# Substitutions in an antibody Fv against a CdiI immunity protein domain-containing protein

Target, a CdiI immunity protein domain-containing protein: MRHTLTDLARCLWGDEYGPTPACDAPWQHEESYFTELLTFAGPDEILAMLRTLCPHVVDGYLPVWVRNLAHRLLLLQCPDDPALLREAANSLYSHGPDWDDIAEELTGRADALEA

Starting Fv (each chain numbered sequentially, with heavy residues marked H:, light residues L: and target residues left unprefixed): VH: QVQLVQSGAEVKKPGSSVKVSCKASGGRISNYNIGWVRQAPGQGLEWVGSVNPFLDTTNYARKFQGRVTITADKSSNIAYMELTSLRFEDTAVYYCARLVFGESEEIRKPNGIILFVWGQGTTVTVSS VL: QSALTQPPSASGSPGQSVTISCTGTYNNMGPDNGVSWYQQHAGKVPKLMIFENSKRASGVPDRFSGSKSGNTASLTVSGLQAEDEADYYCSSKENDGIYAVFGGGTKLTVL

This is the structural model for those sequences.
């Protein structure tokens, strides 16, 4: 039985009530397994995870590196969606200055698409 | 590199209102969370609240709930903090700052408030 | 009073080390809470020194270090220099929302 991306993220990092009891198997707690599933996840599954575990872009339960990777993979699949570009940029700006140049580029792409 | 430049000093009477501006240059205000902090003369730092201009959401310290409004105008690239029903104890320097959410090392999820880039401050004096 | 407790003052001689403490509760200084430290010279704006308990902000010398254990965070300034004389504030986020709290500040004097 294959778990959803959201279920595995909950096993690894929890939600507002901590990790769920349904996460019994050792492999459900491996970041490498999660990363492989995320790598091949479709846009709807990635968005479901972000909306469920980060209901507010600036307040949620996913680690920053997971959010960054999720947004990157989402944008590779949906490169011409201005709303997703702006959401990713705001997430990058909200969690540190290290990626401000990338966030600015995403914002610029969104502006160009909406012009 | 974003810079935050604030409006000039204000002298106000009790019961009136003040609106402090915080203009971003070298960056777009809609990209940043903006936090507001004040410091009364000879006192420490005190949280006022914040705005996320992208999500159009605000958070206010309980002490200021009902008296403070924090906004952002994307077209002018300015964030504002308005404080109403001013009292003598509202005399302070008011700072805006770029707000970033940090992680706790122990749980590795965002649960910190970090004020990276600060405006120069706006002195508000409440006197009769 | 302040949600986080700091000593009102600290002092040391040049070249020595000084540690400033910052104590809170489980809901603002527990395992879920990251701590920041700000330096403020007299008449100047605060400057971020340490964030996420122990990470130095860009341009901050290695002699500034931070740690957290239990409900207490510590800022250590080693190799104390005259320019380190300033007020130091700790800060964290309350668990119940996007809402920062600060310590009362510690005035560091270099003797």

Every structure here, and every gain, loss or lack of change, was computed rather than measured.

## Candidate 1

H:Y32R, H:F54Q and L:I98F together reduced predicted binding relative to the starting Fv, which remained the template. H:Arg32 lay against Tyr93 as the tyrosine had, L:Phe98 extended from Val58 to Asp59, and H:Asn31 gained a hydrogen bond to Thr107. However, H:Phe54 had covered Arg86, Glu87 and Asn90, and glutamine no longer reached Glu87. Removing two aromatic rings from this helical surface probably cost more than the new contacts returned.

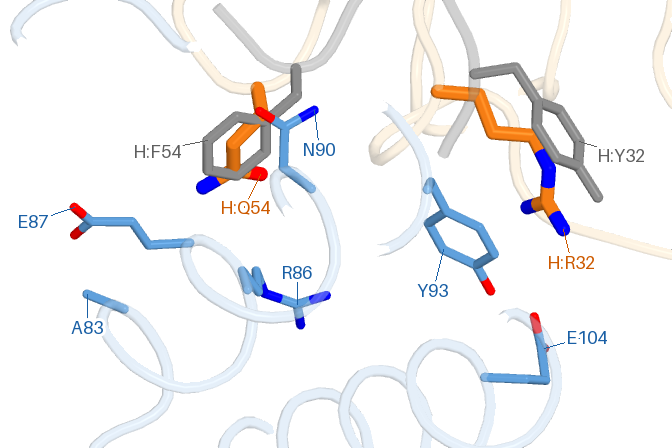
H:F54Q and H:Y32R near Arg86, Glu87, Asn90 and Tyr93, with old side chains gray, new ones orange and target residues blue. These views use one predicted model apiece and draw its polar contacts as dashes; the text goes by what most predictions agree on, which may be fewer bonds.

## Candidate 2

With H:F54L, H:R98A and H:P110S, predicted affinity decreased sharply. H:Arg98 had formed a salt bridge with Asp100 and a hydrogen bond to the Tyr93 backbone, whereas alanine made no lasting contact. The Fv also docked differently. H:Leu54 sat on Val64 and Trp99, and H:Ser110 left the proline's site at Arg67 and His95 to hydrogen-bond with Tyr93, Gly96 and Asp100. Losing the arginine may have released the original orientation.

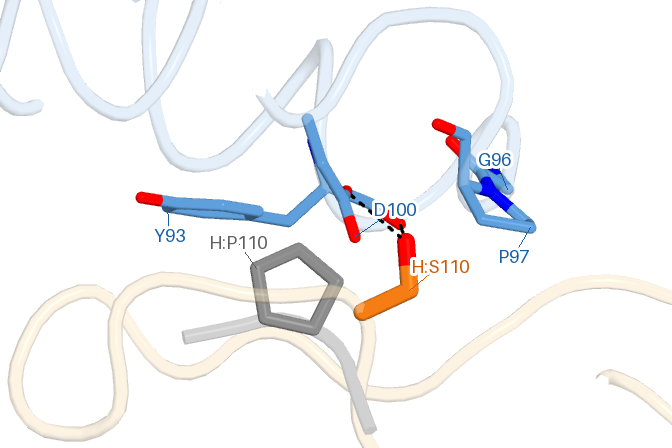
H:P110S beside Tyr93, Gly96, Pro97 and Asp100, with the old binder superimposed on the new pose.

## Candidate 3

The combination of H:S30R, H:Y32R, H:N52T and H:V100I came out far behind in the prediction. H:Arg30 and H:Arg32 formed salt bridges with Asp111 and Glu104, respectively, and H:Ile100 kept the valine's contacts with His95 and Gly96. But H:Arg30 also approached the positive Arg86, H:Thr52 gave up a faint contact with Asn90, and in a shifted pose H:Lys109 left Tyr61. Repulsion and displacement may have outweighed the added ion pairs.

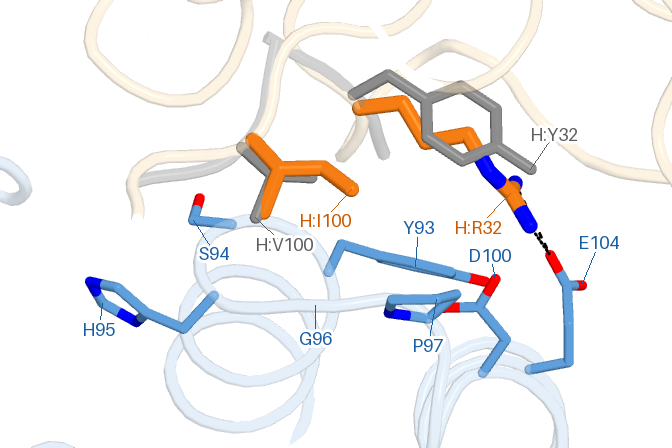
H:V100I and H:Y32R with Tyr93, His95, Gly96 and Glu104.

## Candidate 4

H:Y32E, H:R108F and H:P110E were predicted to destabilize the complex. H:Phe108 settled on Trp13 and Pro63, where arginine had only grazed the proline, and H:Arg28 and H:Asn31 picked up Thr107. Meanwhile H:Glu110 lay on Val58 instead of Arg67 and His95, and H:Glu32 scarcely reached Tyr93. Lost aromatic packing and a carboxylate against a nonpolar side chain were both plausible penalties.

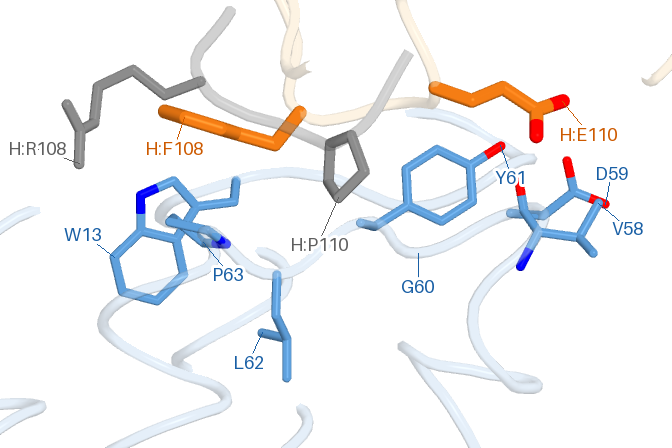
H:P110E and H:R108F near Trp13, Val58, Asp59 and Pro63.

## Candidate 5

Predicted binding was greatly reduced by H:N52S, H:R98Y, H:F101W and H:E103Y. No reliable pose emerged, so only the old contacts could be read. Besides removing H:Arg98, this set altered H:Phe101, which had rested on Val58 and paired its backbone with that of Ser94, and H:Glu103, which had hydrogen-bonded to the Val64 backbone. So much aromatic bulk may have been too much for CDR-H3 to accommodate.

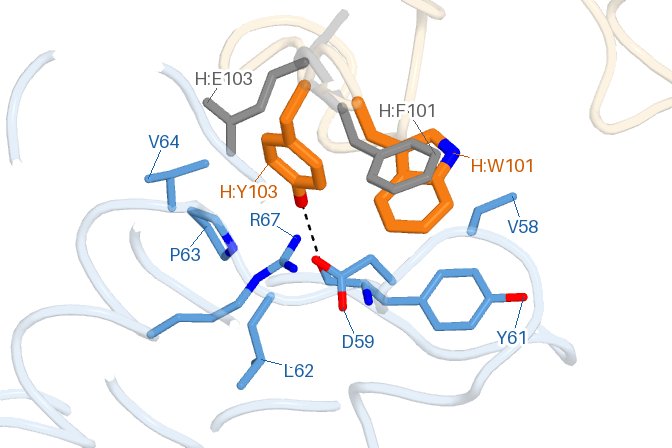
H:F101W and H:E103Y with Val58, Pro63, Val64 and Arg67.

## Candidate 6

As a set, H:Y32G, H:L55V, H:V100L and H:K109V were predicted to be very harmful. Glycine surrendered the packing on Tyr93, the shorter H:Val55 lost Val57, and H:Leu100 kept Gly96 but not His95. H:Val109 added Pro63 to the lysine's contact with Tyr61. The likeliest reading was that packing had thinned across all three heavy-chain loops, with glycine perhaps also loosening CDR-H1.

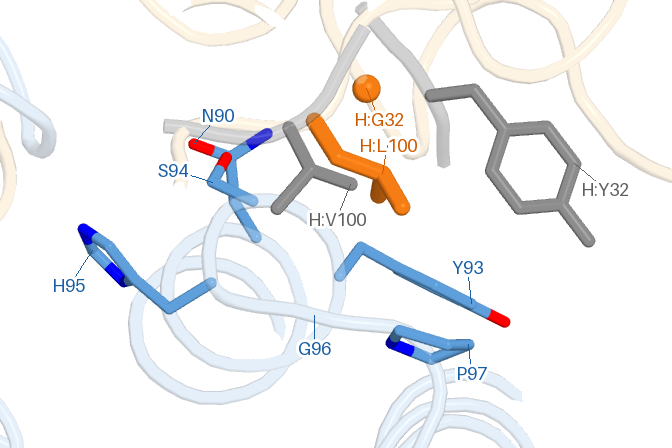
H:V100L and H:Y32G alongside Asn90, Tyr93, His95 and Gly96.

## Candidate 7

H:R28K, H:R98P and H:V100P brought a steep decrease in predicted affinity. The Fv could not be placed with confidence. Lysine could in principle have kept the salt bridge from H:Arg28 to Asp111, so the prolines were the stronger suspects. Proline cannot replace the polar bonds of H:Arg98, and two of them close together could have distorted the loop facing His95 and Gly96.

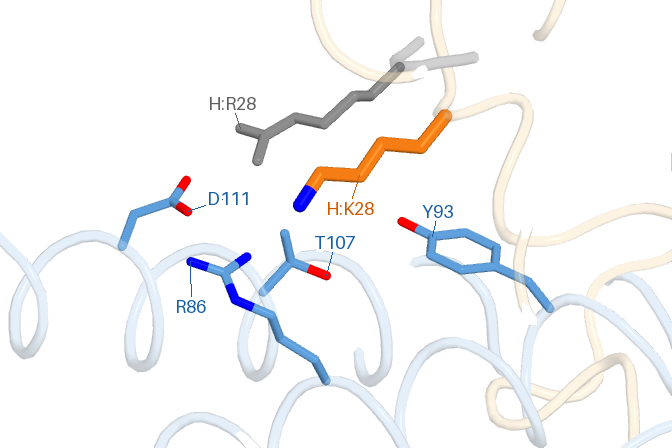
H:R28K near Arg86, Thr107 and Asp111, with the variant overlaid on the template's pose.

## Candidate 8

The pair H:N33D and H:R98A was predicted to destabilize the complex severely, again without a trustworthy pose. In the template, H:Asn33 had hydrogen-bonded to Ser94 and H:Arg98 had held Tyr93 and Asp100. Removing a positive charge while adding a negative one probably suited the neighbourhood of Asp100 poorly.

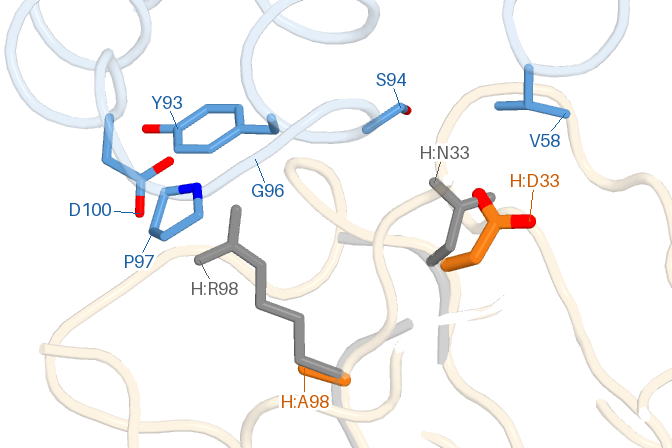
H:R98A and H:N33D near Tyr93, Ser94 and Asp100, with the variant overlaid on the template's pose.

## Candidate 9

H:S30E with H:F116L came out ahead in the prediction, and this design became the template. H:Ser30 had only brushed Asn90, while glutamate also brushed Arg86. No salt bridge appeared, but attraction to Arg86 would fit the setback when arginine occupied this position in candidate 3. H:Leu116 kept the phenylalanine's packing on Pro97, so that contact needed no aromatic ring. Either substitution could have supplied the gain.

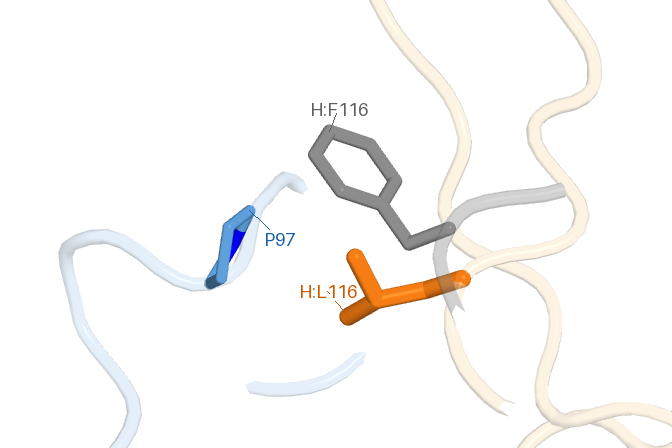
H:F116L next to Pro97.

## Candidate 10

Predicted affinity increased with H:L55D, H:R108H, H:P110I and L:I98L, and all four were carried into the template. H:Asp55 replaced leucine's glancing contacts at His56 and Val57 with a hydrogen bond to the Val57 backbone, a natural job for a short carboxylate. H:His108 lay more fully on Pro63, and H:Ile110 covered Val58 and Asp59 instead of Val64, Arg67 and His95. L:Leu98 only skimmed Val58.

Elsewhere, H:Glu30 now formed a salt bridge with Arg86 and a backbone hydrogen bond to Asn90, and H:Arg28 reached Thr107. The benefit could not be assigned to any one substitution.

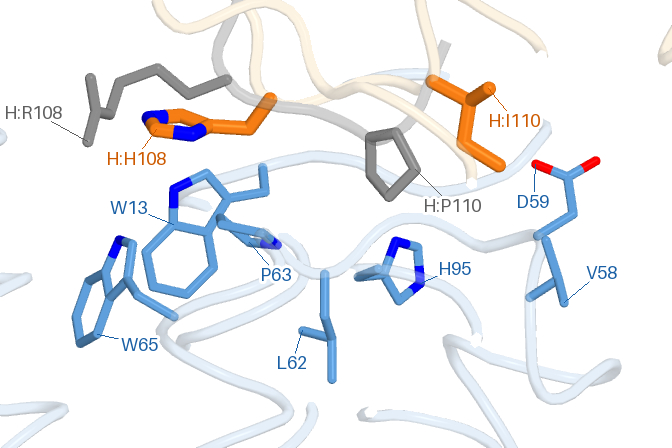
H:P110I and H:R108H among Val58, Asp59, Pro63 and His95.

## Candidate 11

H:P53A, H:G112S and H:I114T were jointly predicted to be helpful, and the template took up all three. None of these positions held a stable contact with the target before or after, and the only addition was H:Glu103 against Pro63. The contacts therefore explained little, although an indirect effect on loop shape was possible.

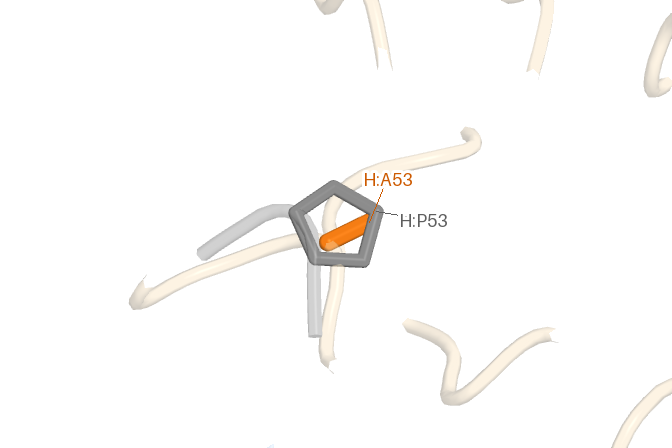
H:P53A, with no target residue near enough to be drawn.

## Candidate 12

H:Y32W, H:N52S, H:V100T and L:F51R reduced predicted binding against the updated template. H:Trp32 stayed on Tyr93 and H:Thr100 on Gly96, while the framework residue L:Arg51 kept Pro97 and added a salt bridge with Asp98. However, the shorter H:Ser52 lost the hydrogen bond that asparagine by then made to Asn90. H:Glu30 also lost its bond to Asn90 and approached the negative Asp111. H:Asp55 switched from Val57 to His56, which H:Thr57 released. This disrupted polar network probably outweighed the new salt bridge.

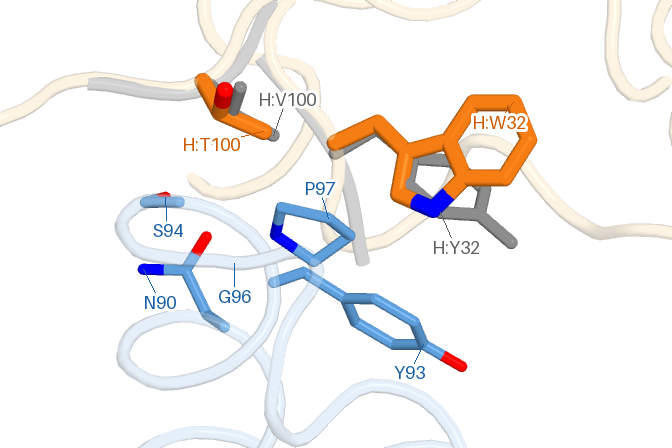
H:V100T and H:Y32W with Asn90, Tyr93, Gly96 and Pro97.

## Candidate 13

The prediction put H:N31L with H:V100Q far behind. H:Leu31 lay against Arg86, Tyr93 and Thr107 and kept its backbone bond to Asn90, but could not reproduce asparagine's hydrogen bond to Thr107. H:Gln100 touched His95 as well as Gly96. Broader contact was evidently not enough, and the missing bond or a long polar side chain in valine's place may have been responsible.

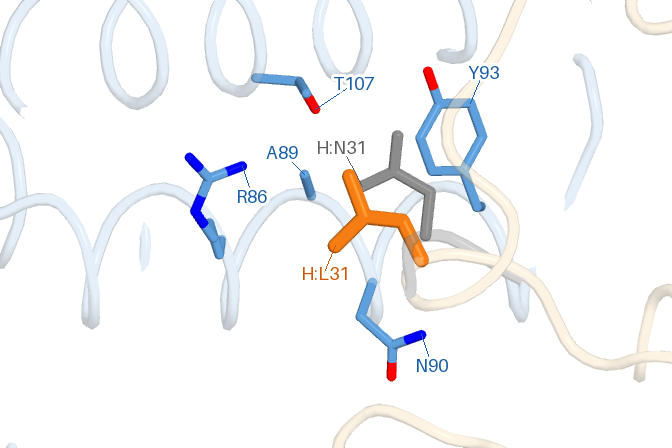
H:N31L beside Arg86, Asn90, Tyr93 and Thr107.

## Candidate 14

H:N52V, H:V100D and H:F101L were predicted to be harmful. H:Leu101 preserved the Val58 contact and the backbone pairing with Ser94, though not the packing on that serine. H:Asp100 placed a charge against Gly96, and H:Val52 could not hydrogen-bond to Asn90. H:Glu30 and H:Asn31 lost their bonds to Asn90 too, and the Arg86 salt bridge broke. New hydrogen bonds from H:Asn31 to Tyr93 and H:Arg98 to Gly96 apparently failed to compensate.

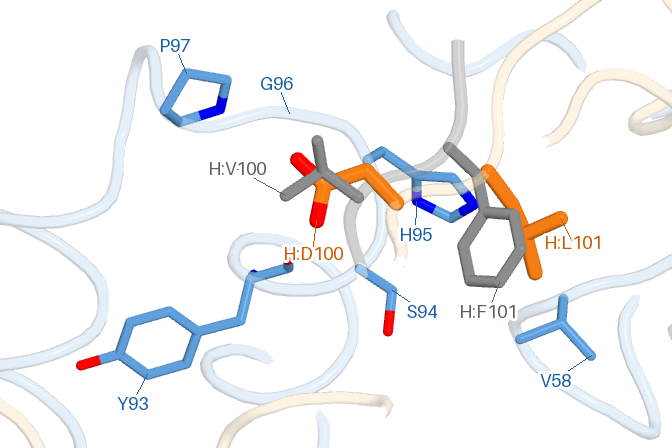
H:F101L and H:V100D near Val58, Ser94, His95 and Gly96.

## Candidate 15

Predicted binding was essentially unchanged by H:L99Q, H:F101Y, H:H108Q and H:I110T, so the template was retained. H:Tyr101 kept Val58 and the backbone bond to Ser94 but no longer packed on the serine, and H:Gln99 lost only marginal contacts. H:Gln108 stayed on Pro63 while hydrogen-bonding to the target's Glu31 and Trp65, and H:Thr110 bonded to Asp59. These bonds may have only repaid the lost packing and the cost of stripping water from polar groups.

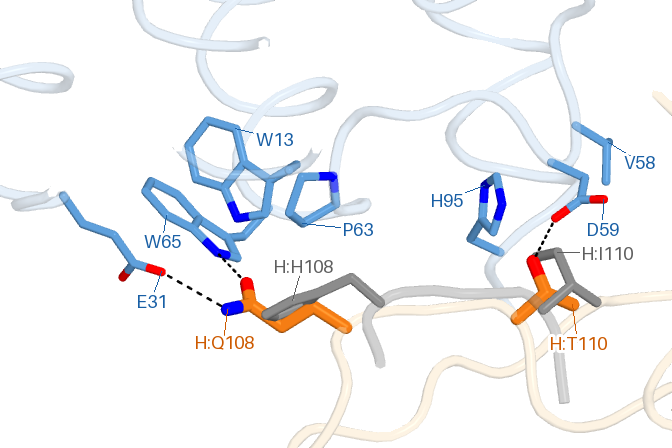
H:H108Q and H:I110T with target residues Glu31, Asp59, Pro63 and Trp65.

## Candidate 16

With H:Y32R and H:N33T, predicted affinity decreased greatly. H:Arg32 lay on Tyr93 and even hydrogen-bonded to it, but H:Thr33 lost asparagine's bond to Ser94. The bonds from H:Glu30 to Asn90 and H:Asp55 to Val57 also disappeared, H:Glu30 neared Asp111, and H:Glu103 left Pro63. The two CDR-H1 changes seemed to unsettle contacts across the interface.

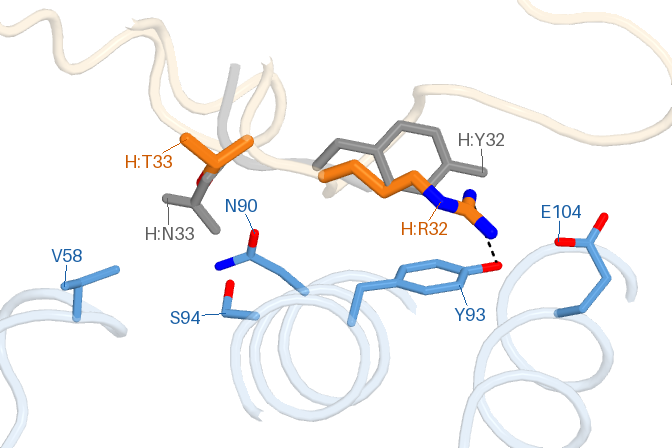
H:Y32R and H:N33T near Asn90, Tyr93, Ser94 and Glu104.

## The final design and what the target favored

Candidate 11 was the best overall, far ahead of the starting Fv in predicted binding and with a confidently modelled interface. It carried H:S30E, H:P53A, H:L55D, H:R108H, H:P110I, H:G112S, H:I114T, H:F116L and L:I98L.

Final sequence: VH: QVQLVQSGAEVKKPGSSVKVSCKASGGRIENYNIGWVRQAPGQGLEWVGSVNAFDDTTNYARKFQGRVTITADKSSNIAYMELTSLRFEDTAVYYCARLVFGESEEIHKINSITLLVWGQGTTVTVSS VL: QSALTQPPSASGSPGQSVTISCTGTYNNMGPDNGVSWYQQHAGKVPKLMIFENSKRASGVPDRFSGSKSGNTASLTVSGLQAEDEADYYCSSKENDGLYAVFGGGTKLTVL

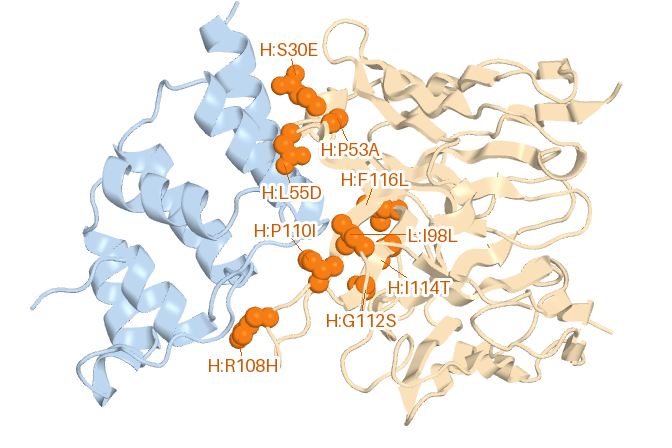
The whole final complex, with the target pale blue, the binder pale orange and side chains that differ from the start shown as orange spheres.

Because substitutions always came in groups, preferences at single positions remained inferences. The predictions favored preserving the core that faced Asn90 through Asp100. This meant arginine at H:98 for Asp100 and the Tyr93 backbone, tyrosine at H:32 on Tyr93, and a compact valine at H:100 on Gly96. It also meant asparagines at H:31, H:33 and H:52 to hydrogen-bond with Thr107, Ser94 and Asn90. Phenylalanine suited H:54 on the helix and H:101 on Val58, where tyrosine also appeared tolerable.

Around that core, the favored design placed arginine at H:28 by Asp111, glutamate at H:30 by Arg86, and carboxylates at H:55 and H:103 against the backbones of Val57 and Val64. Leucine at H:116 sufficed for Pro97, and H:108 and H:110 accepted either histidine with isoleucine or glutamine with threonine.

The predictions disfavored every set that replaced H:Arg98, H:Tyr32, H:Val100 or one of those asparagines, as well as the one that put a positive charge at H:30. Extra salt bridges or broader packing did not rescue a design that had disturbed the core.